Side-chain swaps in a nanobody modelled against bacteriophage lambda head decoration protein D

The target was bacteriophage lambda head decoration protein D: MPDKYIRLAASGGLAETEAIASSAGSGDAGKIVATDGSGKLAANLMPTGIGADTAQIIASEALAAGDLVNVWSSSGQFRVRKADGSTAGKEAHCFVLTAVAANATATCYYEGSNTAVTGLSPGVAYLSPTTAGGSTATAPTAAGQLVQVVGLAVSATCLNFNYGTPVLRS

The starting binder was a nanobody, numbered sequentially along its chain: QVQLVESGGGLVQAGGSLRLSCVVSGSVDKRSVWGWYRQAPGKQRELVAAIFREHLIIYVDSVKGRFTISKDNAKKTVYLQMNSLKPEDTADYFCNLGKGFNTGDNVWGQGTQVTVSS

Folding the sequences together gives this model.
Amino acid sequence: MPDKYIRLAASGGLAETEAIASSAGSGDAGKIVATDGSGKLAANLMPTGIGADTAQIIASEALAAGDLVNVWSSSGQFRVRKADGSTAGKEAHCFVLTAVAANATATCYYEGSNTAVTGLSPGVAYLSPTTAGGSTATAPTAAGQLVQVVGLAVSATCLNFNYGTPVLRS
Amino acid sequence: QVQLVESGGGLVQAGGSLRLSCVVSGSVDKRSVWGWYRQAPGKQRELVAAIFREHLIIYVDSVKGRFTISKDNAKKTVYLQMNSLKPEDTADYFCNLGKGFNTGDNVWGQGTQVTVSS
């Protein structure tokens, strides 16, 4: 529950008002901001162009926190699914930081620090051909797999994501 | 007011190539999604290709490897290079400018007809 503050109400009296932890748009103009449940400012409080480069896209399947994801067209609508280096067309475009249920809206990050991963080997990371949504330290070698650099693992728990051009292994 | 004008359609033999252009007049938000859609007679309009910023490019499976979308920000123009055309590519082709990927208020062009004869 966000903290409250005292303000002068339109009636001329004093009123308690809850601080907002996220923006619902122009109806929240002039309100005092609180941190969210993680102690951070919500991205929707920032002006356009400040913050991570993101898009809101409906997931076509359940996604786990940290998954690398592929943007595709399903029945004429944009959707996101797990990226998969074993399948042509499932190259990584972005990642998610939280779990997303099938048919729910995902916040998709096109670059930045993916901190929702574990077990990485520091160094160049590739889209995994064996674990959907995952990365691997070893470039795929089998015919039909995608070789795609997806960024730099800077620790066991942080992938600095910046996707490269996928190349189909022949 | 934003307007989209397509050009480059026409009649072509199977196996041939065409390049469609779509020129935007007015202001373009750099976070817009540029798209090419097509509608064959008696069918619903379908996505063909989309481009977001400089590096996110999406194709429908039926055109992958044959069609290439690109854009020129200075000319406010998006292109669709169509190679190895098939009769099933025959349709009206429409340019679209959307506010993000889950579109409500899209701007559409008037379309350009592509006919691929066998």

All structures and effects on binding described here were inferred by computation, and none was observed by experiment.

(1) The swap H55Y, in CDR2 of the binder, gave a better predicted binder than the starting design. Histidine had rested against target Y163 and formed a backbone hydrogen bond with it, whereas tyrosine kept only the packing. Elsewhere, binder I58 gained contact with target S73, and binder V33 lost contact with target F78. The larger aromatic ring may have suited Y163 well enough to outweigh the lost bond. This design became the reference, the background for further swaps and the standard for judging them.

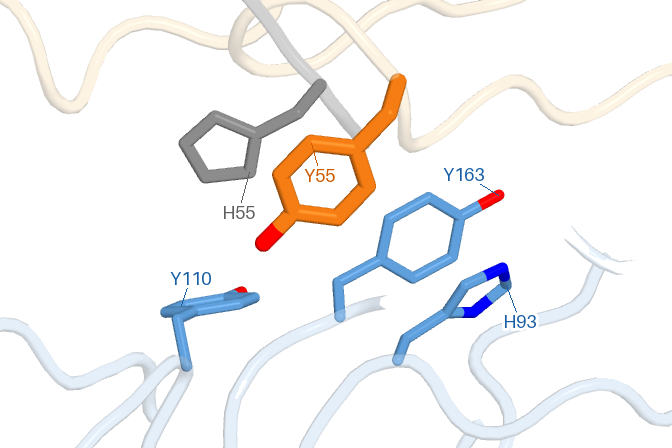
The H55Y swap with target H93, Y110 and Y163, showing the old side chain in gray, the new one in orange and target residues in blue. Only one of the repeated predictions is pictured each time, with dashes for its possible hydrogen bonds; some don't hold up in repeat predictions, and the text doesn't count them.

(2) In CDR3, F101I was predicted to be damaging. The phenylalanine had spanned a hydrophobic patch formed by target A55, I57, V71 and F78, of which isoleucine reached only I57 and F78. Binder L56 also lost its contact with target V71. A smaller, branched side chain apparently could not cover the same surface as the flat ring, and F101 was retained.

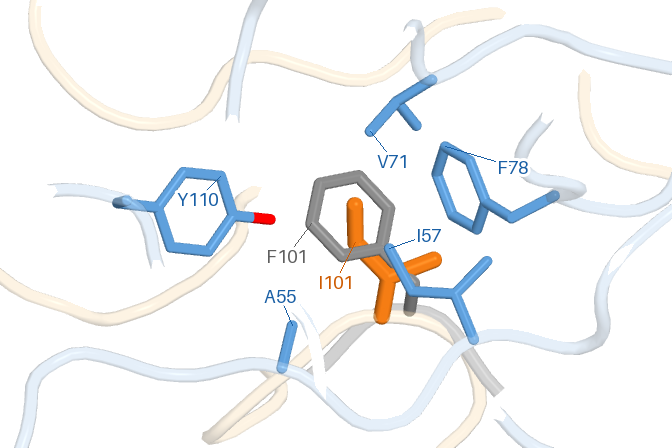
The F101I swap with target A55, I57, V71, F78 and Y110.

(3) The CDR2 swap F52D produced a far poorer predicted binder and was discarded. The phenylalanine had lain against target Y110, but the aspartate design could not be placed reliably on the target, so its contacts were unknown. One plausible cause was the cost of burying a short, charged side chain beside an aromatic ring, with the acidic target D53 nearby.

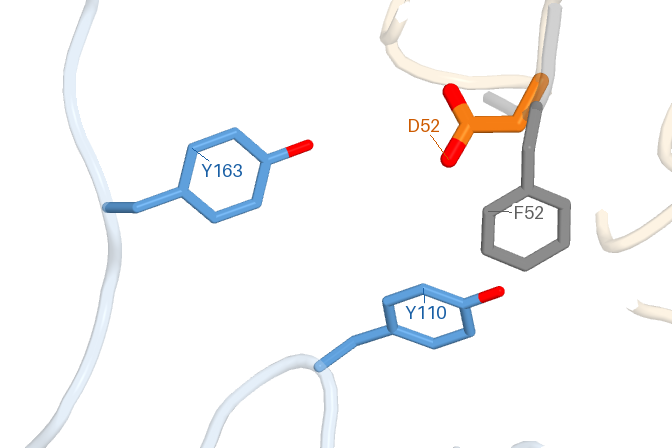
The F52D swap with target Y110 and Y163.

(4) I57D, also in the binder's CDR2, was predicted to be damaging and was not kept. Neither isoleucine nor aspartate made a persistent contact with the target, so the contacts did not explain the result. An indirect effect on the neighbouring binder residues L56 and I58 was possible.

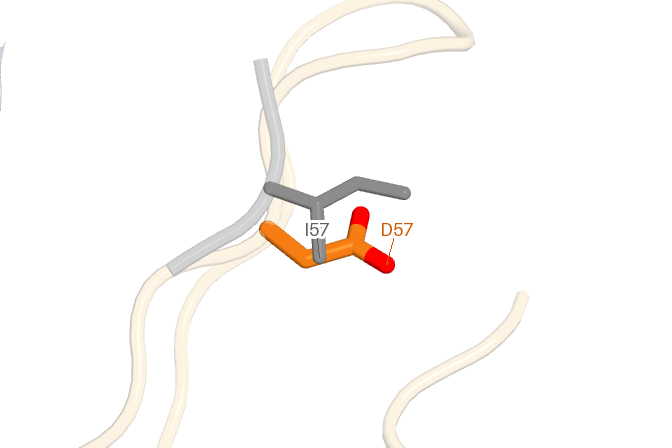
The I57D swap, with no target residue near enough to be drawn.

(5) With N102Y in CDR3, the design was a poorer predicted binder than the reference. The asparagine had only grazed target Q56, I57, I58, F78 and R79, and tyrosine found no stable contact at all. A small polar residue may have fitted this margin of the interface more easily than a bulky ring. N102 stayed.

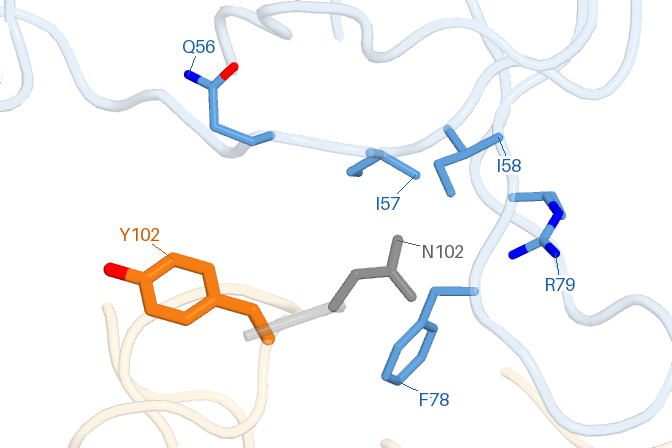
The N102Y swap with target Q56, I57, I58, F78 and R79.

(6) K30R, in CDR1, was predicted to be tolerated, with little change either way. Lysine had no consistent partner in this reference, while arginine formed a salt bridge with target D53. Binder F101, however, lost contact with target A55. The two changes may have cancelled, or the ion pair may have been worth little in competition with water. The swap was not carried forward.

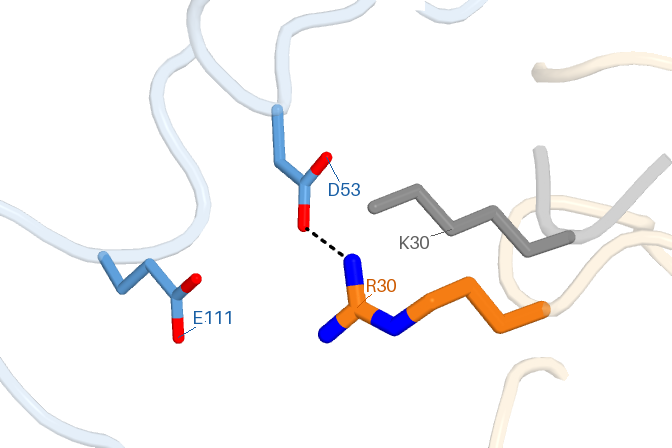
The K30R swap with target D53 and E111.

(7) The swap Y55L in CDR2 yielded a poorer predicted binder, and tyrosine remained. Both side chains packed against target Y163, so the difference did not lie in the choice of partner. A broad aromatic face probably matched the target tyrosine better than the branched aliphatic end of leucine did.

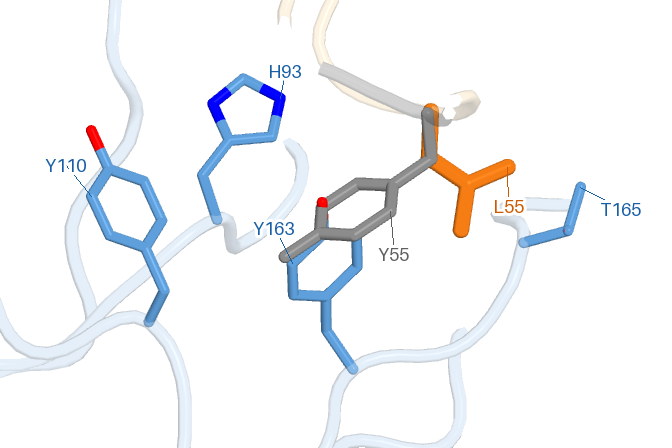
The Y55L swap with target H93, Y110, Y163 and T165.

(8) At the adjacent CDR2 position, L56K was predicted to be severely damaging and was rejected. Leucine had nestled against target V71 and H93, whereas the lysine design gave no dependable model of the complex. This largely nonpolar site probably offered a charged amino group nothing to replace the water it would shed on burial.

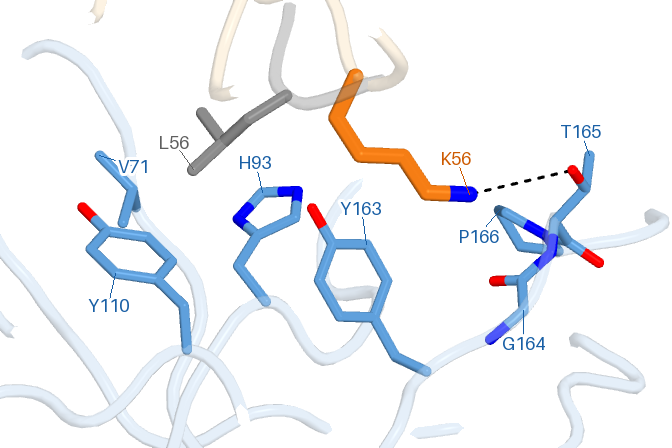
The L56K swap with target V71, H93, Y110, Y163, G164, T165 and P166.

(9) L56P, at the same site, made a poorer predicted binder. Proline kept the contact with target H93 but did not reach V71, and binder F101 parted from target A55. Binder R31 newly met target G49, while binder Y55 gained a backbone hydrogen bond to target Y163 and packing against T165. These additions seemingly did not make up for a less well filled hydrophobic site, or for the constraint that proline places on the backbone. The reference was unchanged.

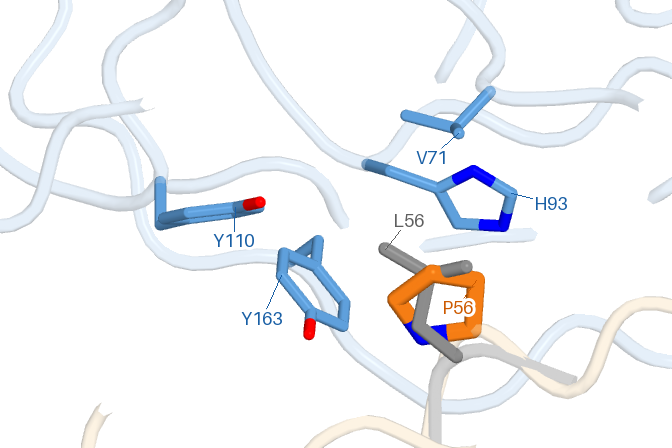
The L56P swap with target V71, H93, Y110 and Y163.

(10) The CDR2 swap F52Q produced a far better predicted binder. Glutamine preserved the packing that phenylalanine had made against target Y110 and added a hydrogen bond to it. Binder R53 also settled against Y110 and binder V33 regained target F78, although binder F101 lost target A55. Unlike aspartate, glutamine is neutral and can both donate and accept hydrogen bonds, and its slim chain may have left R53 room to approach. This design, carrying H55Y/F52Q, became the reference.

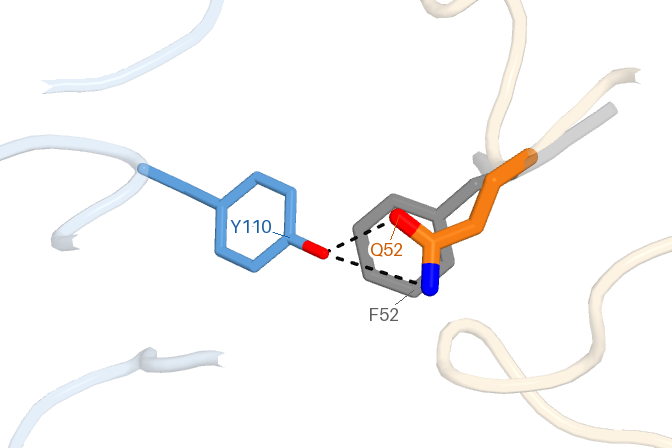
The F52Q swap with target Y110.

(11) Q52Y, made in the new reference, was predicted to be strongly damaging. Tyrosine still leaned on target Y110, but hydrogen-bonded to target D53 instead. The salt bridge that binder K30 now made with D53 disappeared, as did the packing of binder R53 on Y110 and of binder V33 on target F78. New contacts from binder L47 to target G76 and from binder F101 to target A55 did not compensate. The ring probably disturbed the arrangement around Y110, and glutamine was kept.

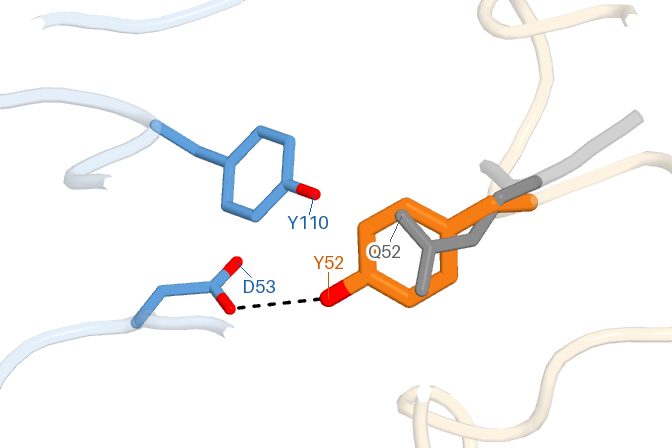
The Q52Y swap with target D53 and Y110.

(12) With R53V in CDR2, the nanobody became a poorer predicted binder. Arginine had both formed a salt bridge with target D53 and lain against target Y110, while valine merely brushed target Y163. Binder R31 came into contact with D53 and Y110, but appeared to be an incomplete substitute. The position seemed to need the reach and positive charge of arginine, which was retained.

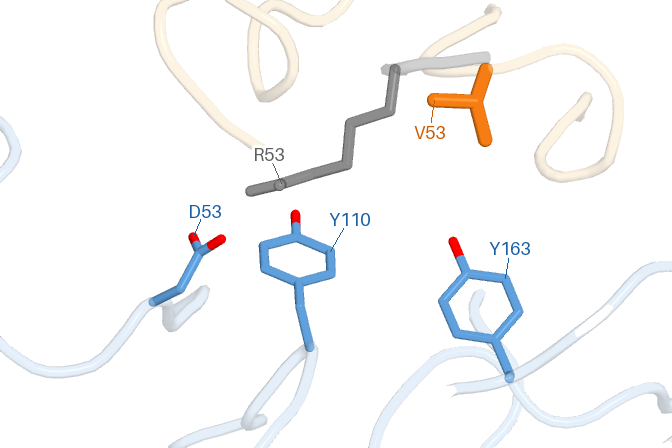
The R53V swap with target D53, Y110 and Y163.

(13) In CDR2, L56I was predicted to be advantageous. Leucine had touched target V71 and H93, and isoleucine held both while extending to Y110. Binder L47 gained target G76, and binder V33 slipped away from target F78. Taken with the lysine and proline designs, this suggested a site suited to a hydrophobic residue of about this size, with branching near the backbone giving the closer fit. The H55Y/F52Q/L56I design became the reference.

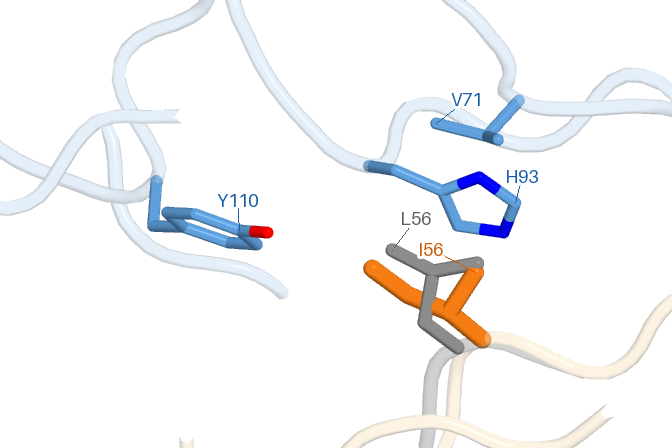
The L56I swap with target V71, H93 and Y110.

(14) V33P, in CDR1, gave a much poorer predicted binder and was dropped. Valine had made only glancing contact with target F78, and proline made none that lasted. The salt bridge from binder K30 to target D53 was lost, along with the packing of binder I56 on target V71. Because proline restricts the backbone and lacks an amide hydrogen, it may have distorted the structure supporting these contacts.

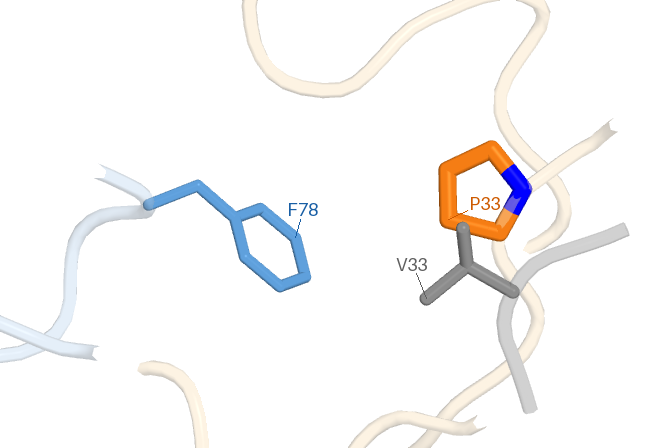
The V33P swap with target F78.

(15) The swap A50L in CDR2 was predicted to be highly damaging. Alanine and leucine both sat against target F78, but with leucine the binder's framework residue L47 no longer reached target G76. The methyl group of alanine probably left just enough space for the F78 ring, so that extra bulk pushed the surfaces apart. A50 was kept.

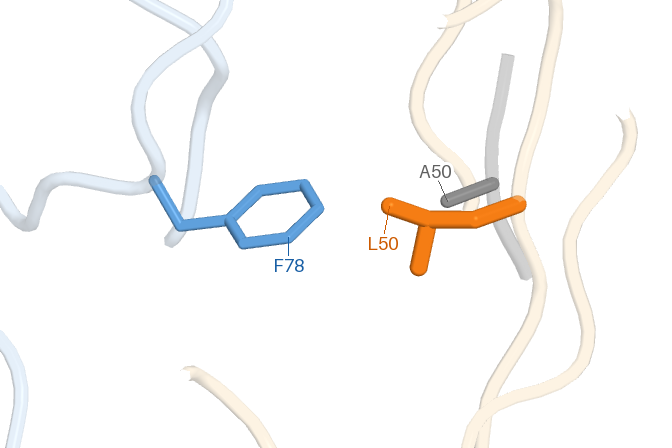
The A50L swap with target F78.

(16) Q52Y, repeated in the background containing I56, gave a far poorer predicted binder. Tyrosine packed against target Y110 without the hydrogen bond of glutamine, and this time made none to target D53. Binder K30 again lost its salt bridge with D53 and binder R53 its packing on Y110, while binder L47 lost target G76. The preference for glutamine thus held in both backgrounds, and the reference stood.

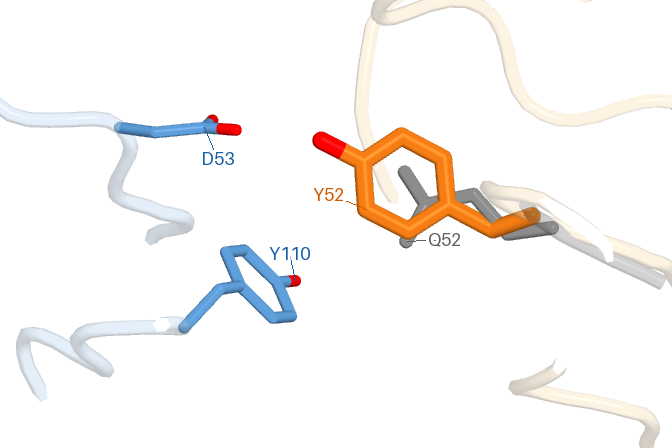
The Q52Y swap with target D53 and Y110.

(17) In CDR1, V33W was predicted to be severely damaging and was set aside. Where valine had scarcely reached target F78, tryptophan packed against both V71 and F78, but binder L47 lost contact with target G76. The large indole may have crowded a patch already covered by binder I58 and F101. Together with V33P, this suggested that the position needed modest bulk and an undistorted backbone.

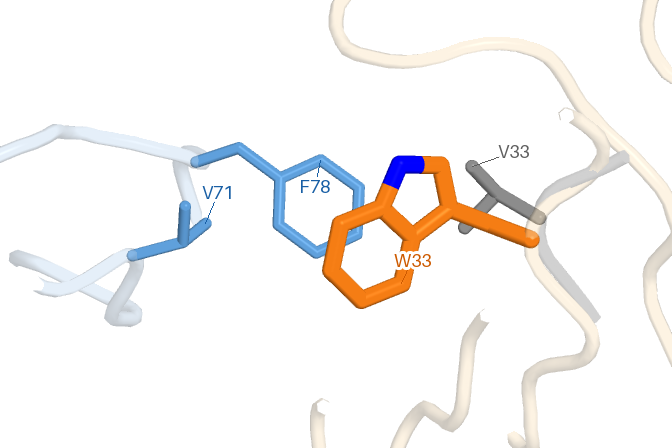
The V33W swap with target V71 and F78.

(18) D105E, in CDR3, was predicted to be tolerated, leaving the design about level with the reference. Neither acidic residue engaged the target steadily, although binder V33 regained its packing on target F78. A swap that preserved charge outside the contact surface presumably altered little, and it was not adopted.

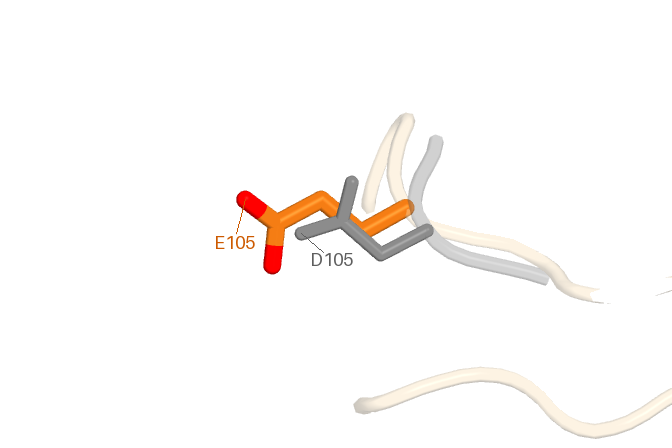
The D105E swap, with no target residue near enough to be drawn.

The best design overall carried F52Q/H55Y/L56I and was a far better predicted binder than the starting nanobody, with a confidently modelled interface. Its sequence was: QVQLVESGGGLVQAGGSLRLSCVVSGSVDKRSVWGWYRQAPGKQRELVAAIQREYIIIYVDSVKGRFTISKDNAKKTVYLQMNSLKPEDTADYFCNLGKGFNTGDNVWGQGTQVTVSS

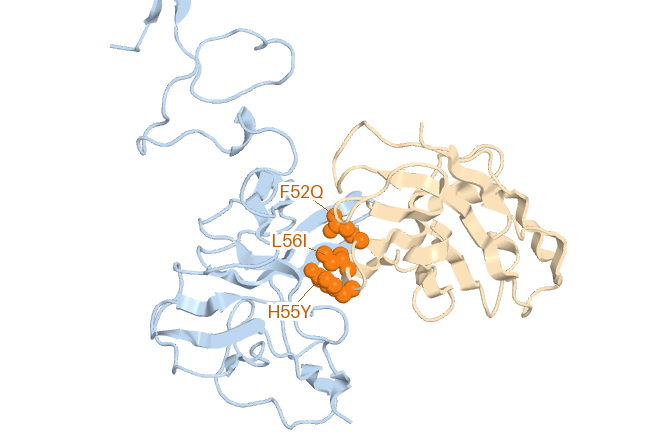
The whole final complex, with the target in pale blue, the binder in pale orange and the side chains that differ from the start as orange spheres.

Against this target, the predictions favored an interface carried mainly by the binder's CDR2. Position 52 was best served by a neutral glutamine that both packed against and hydrogen-bonded to target Y110, and position 53 by an arginine reaching target D53 and Y110. Position 55 favored an aromatic tyrosine against target Y163, and position 56 a hydrophobic isoleucine among target V71, H93 and Y110. Target F78 was surrounded by binder L47, A50, I58 and F101, where the predictions preferred a small residue at 50 and a broad ring at 101. Binder L47 and I58 were never varied, and binder K30 supplied a further salt bridge to target D53.

The predictions disfavored aspartate at binder positions 52 and 57, lysine at 56, proline at 33 or 56, aromatic rings at 52, added bulk at 33, 50 or 102, and smaller aliphatic residues at 53, 55 or 101. A new contact was not in itself a sign of a better predicted binder. The favored swaps were uncharged replacements that kept a position's existing packing partners while adjusting its shape or hydrogen bonding.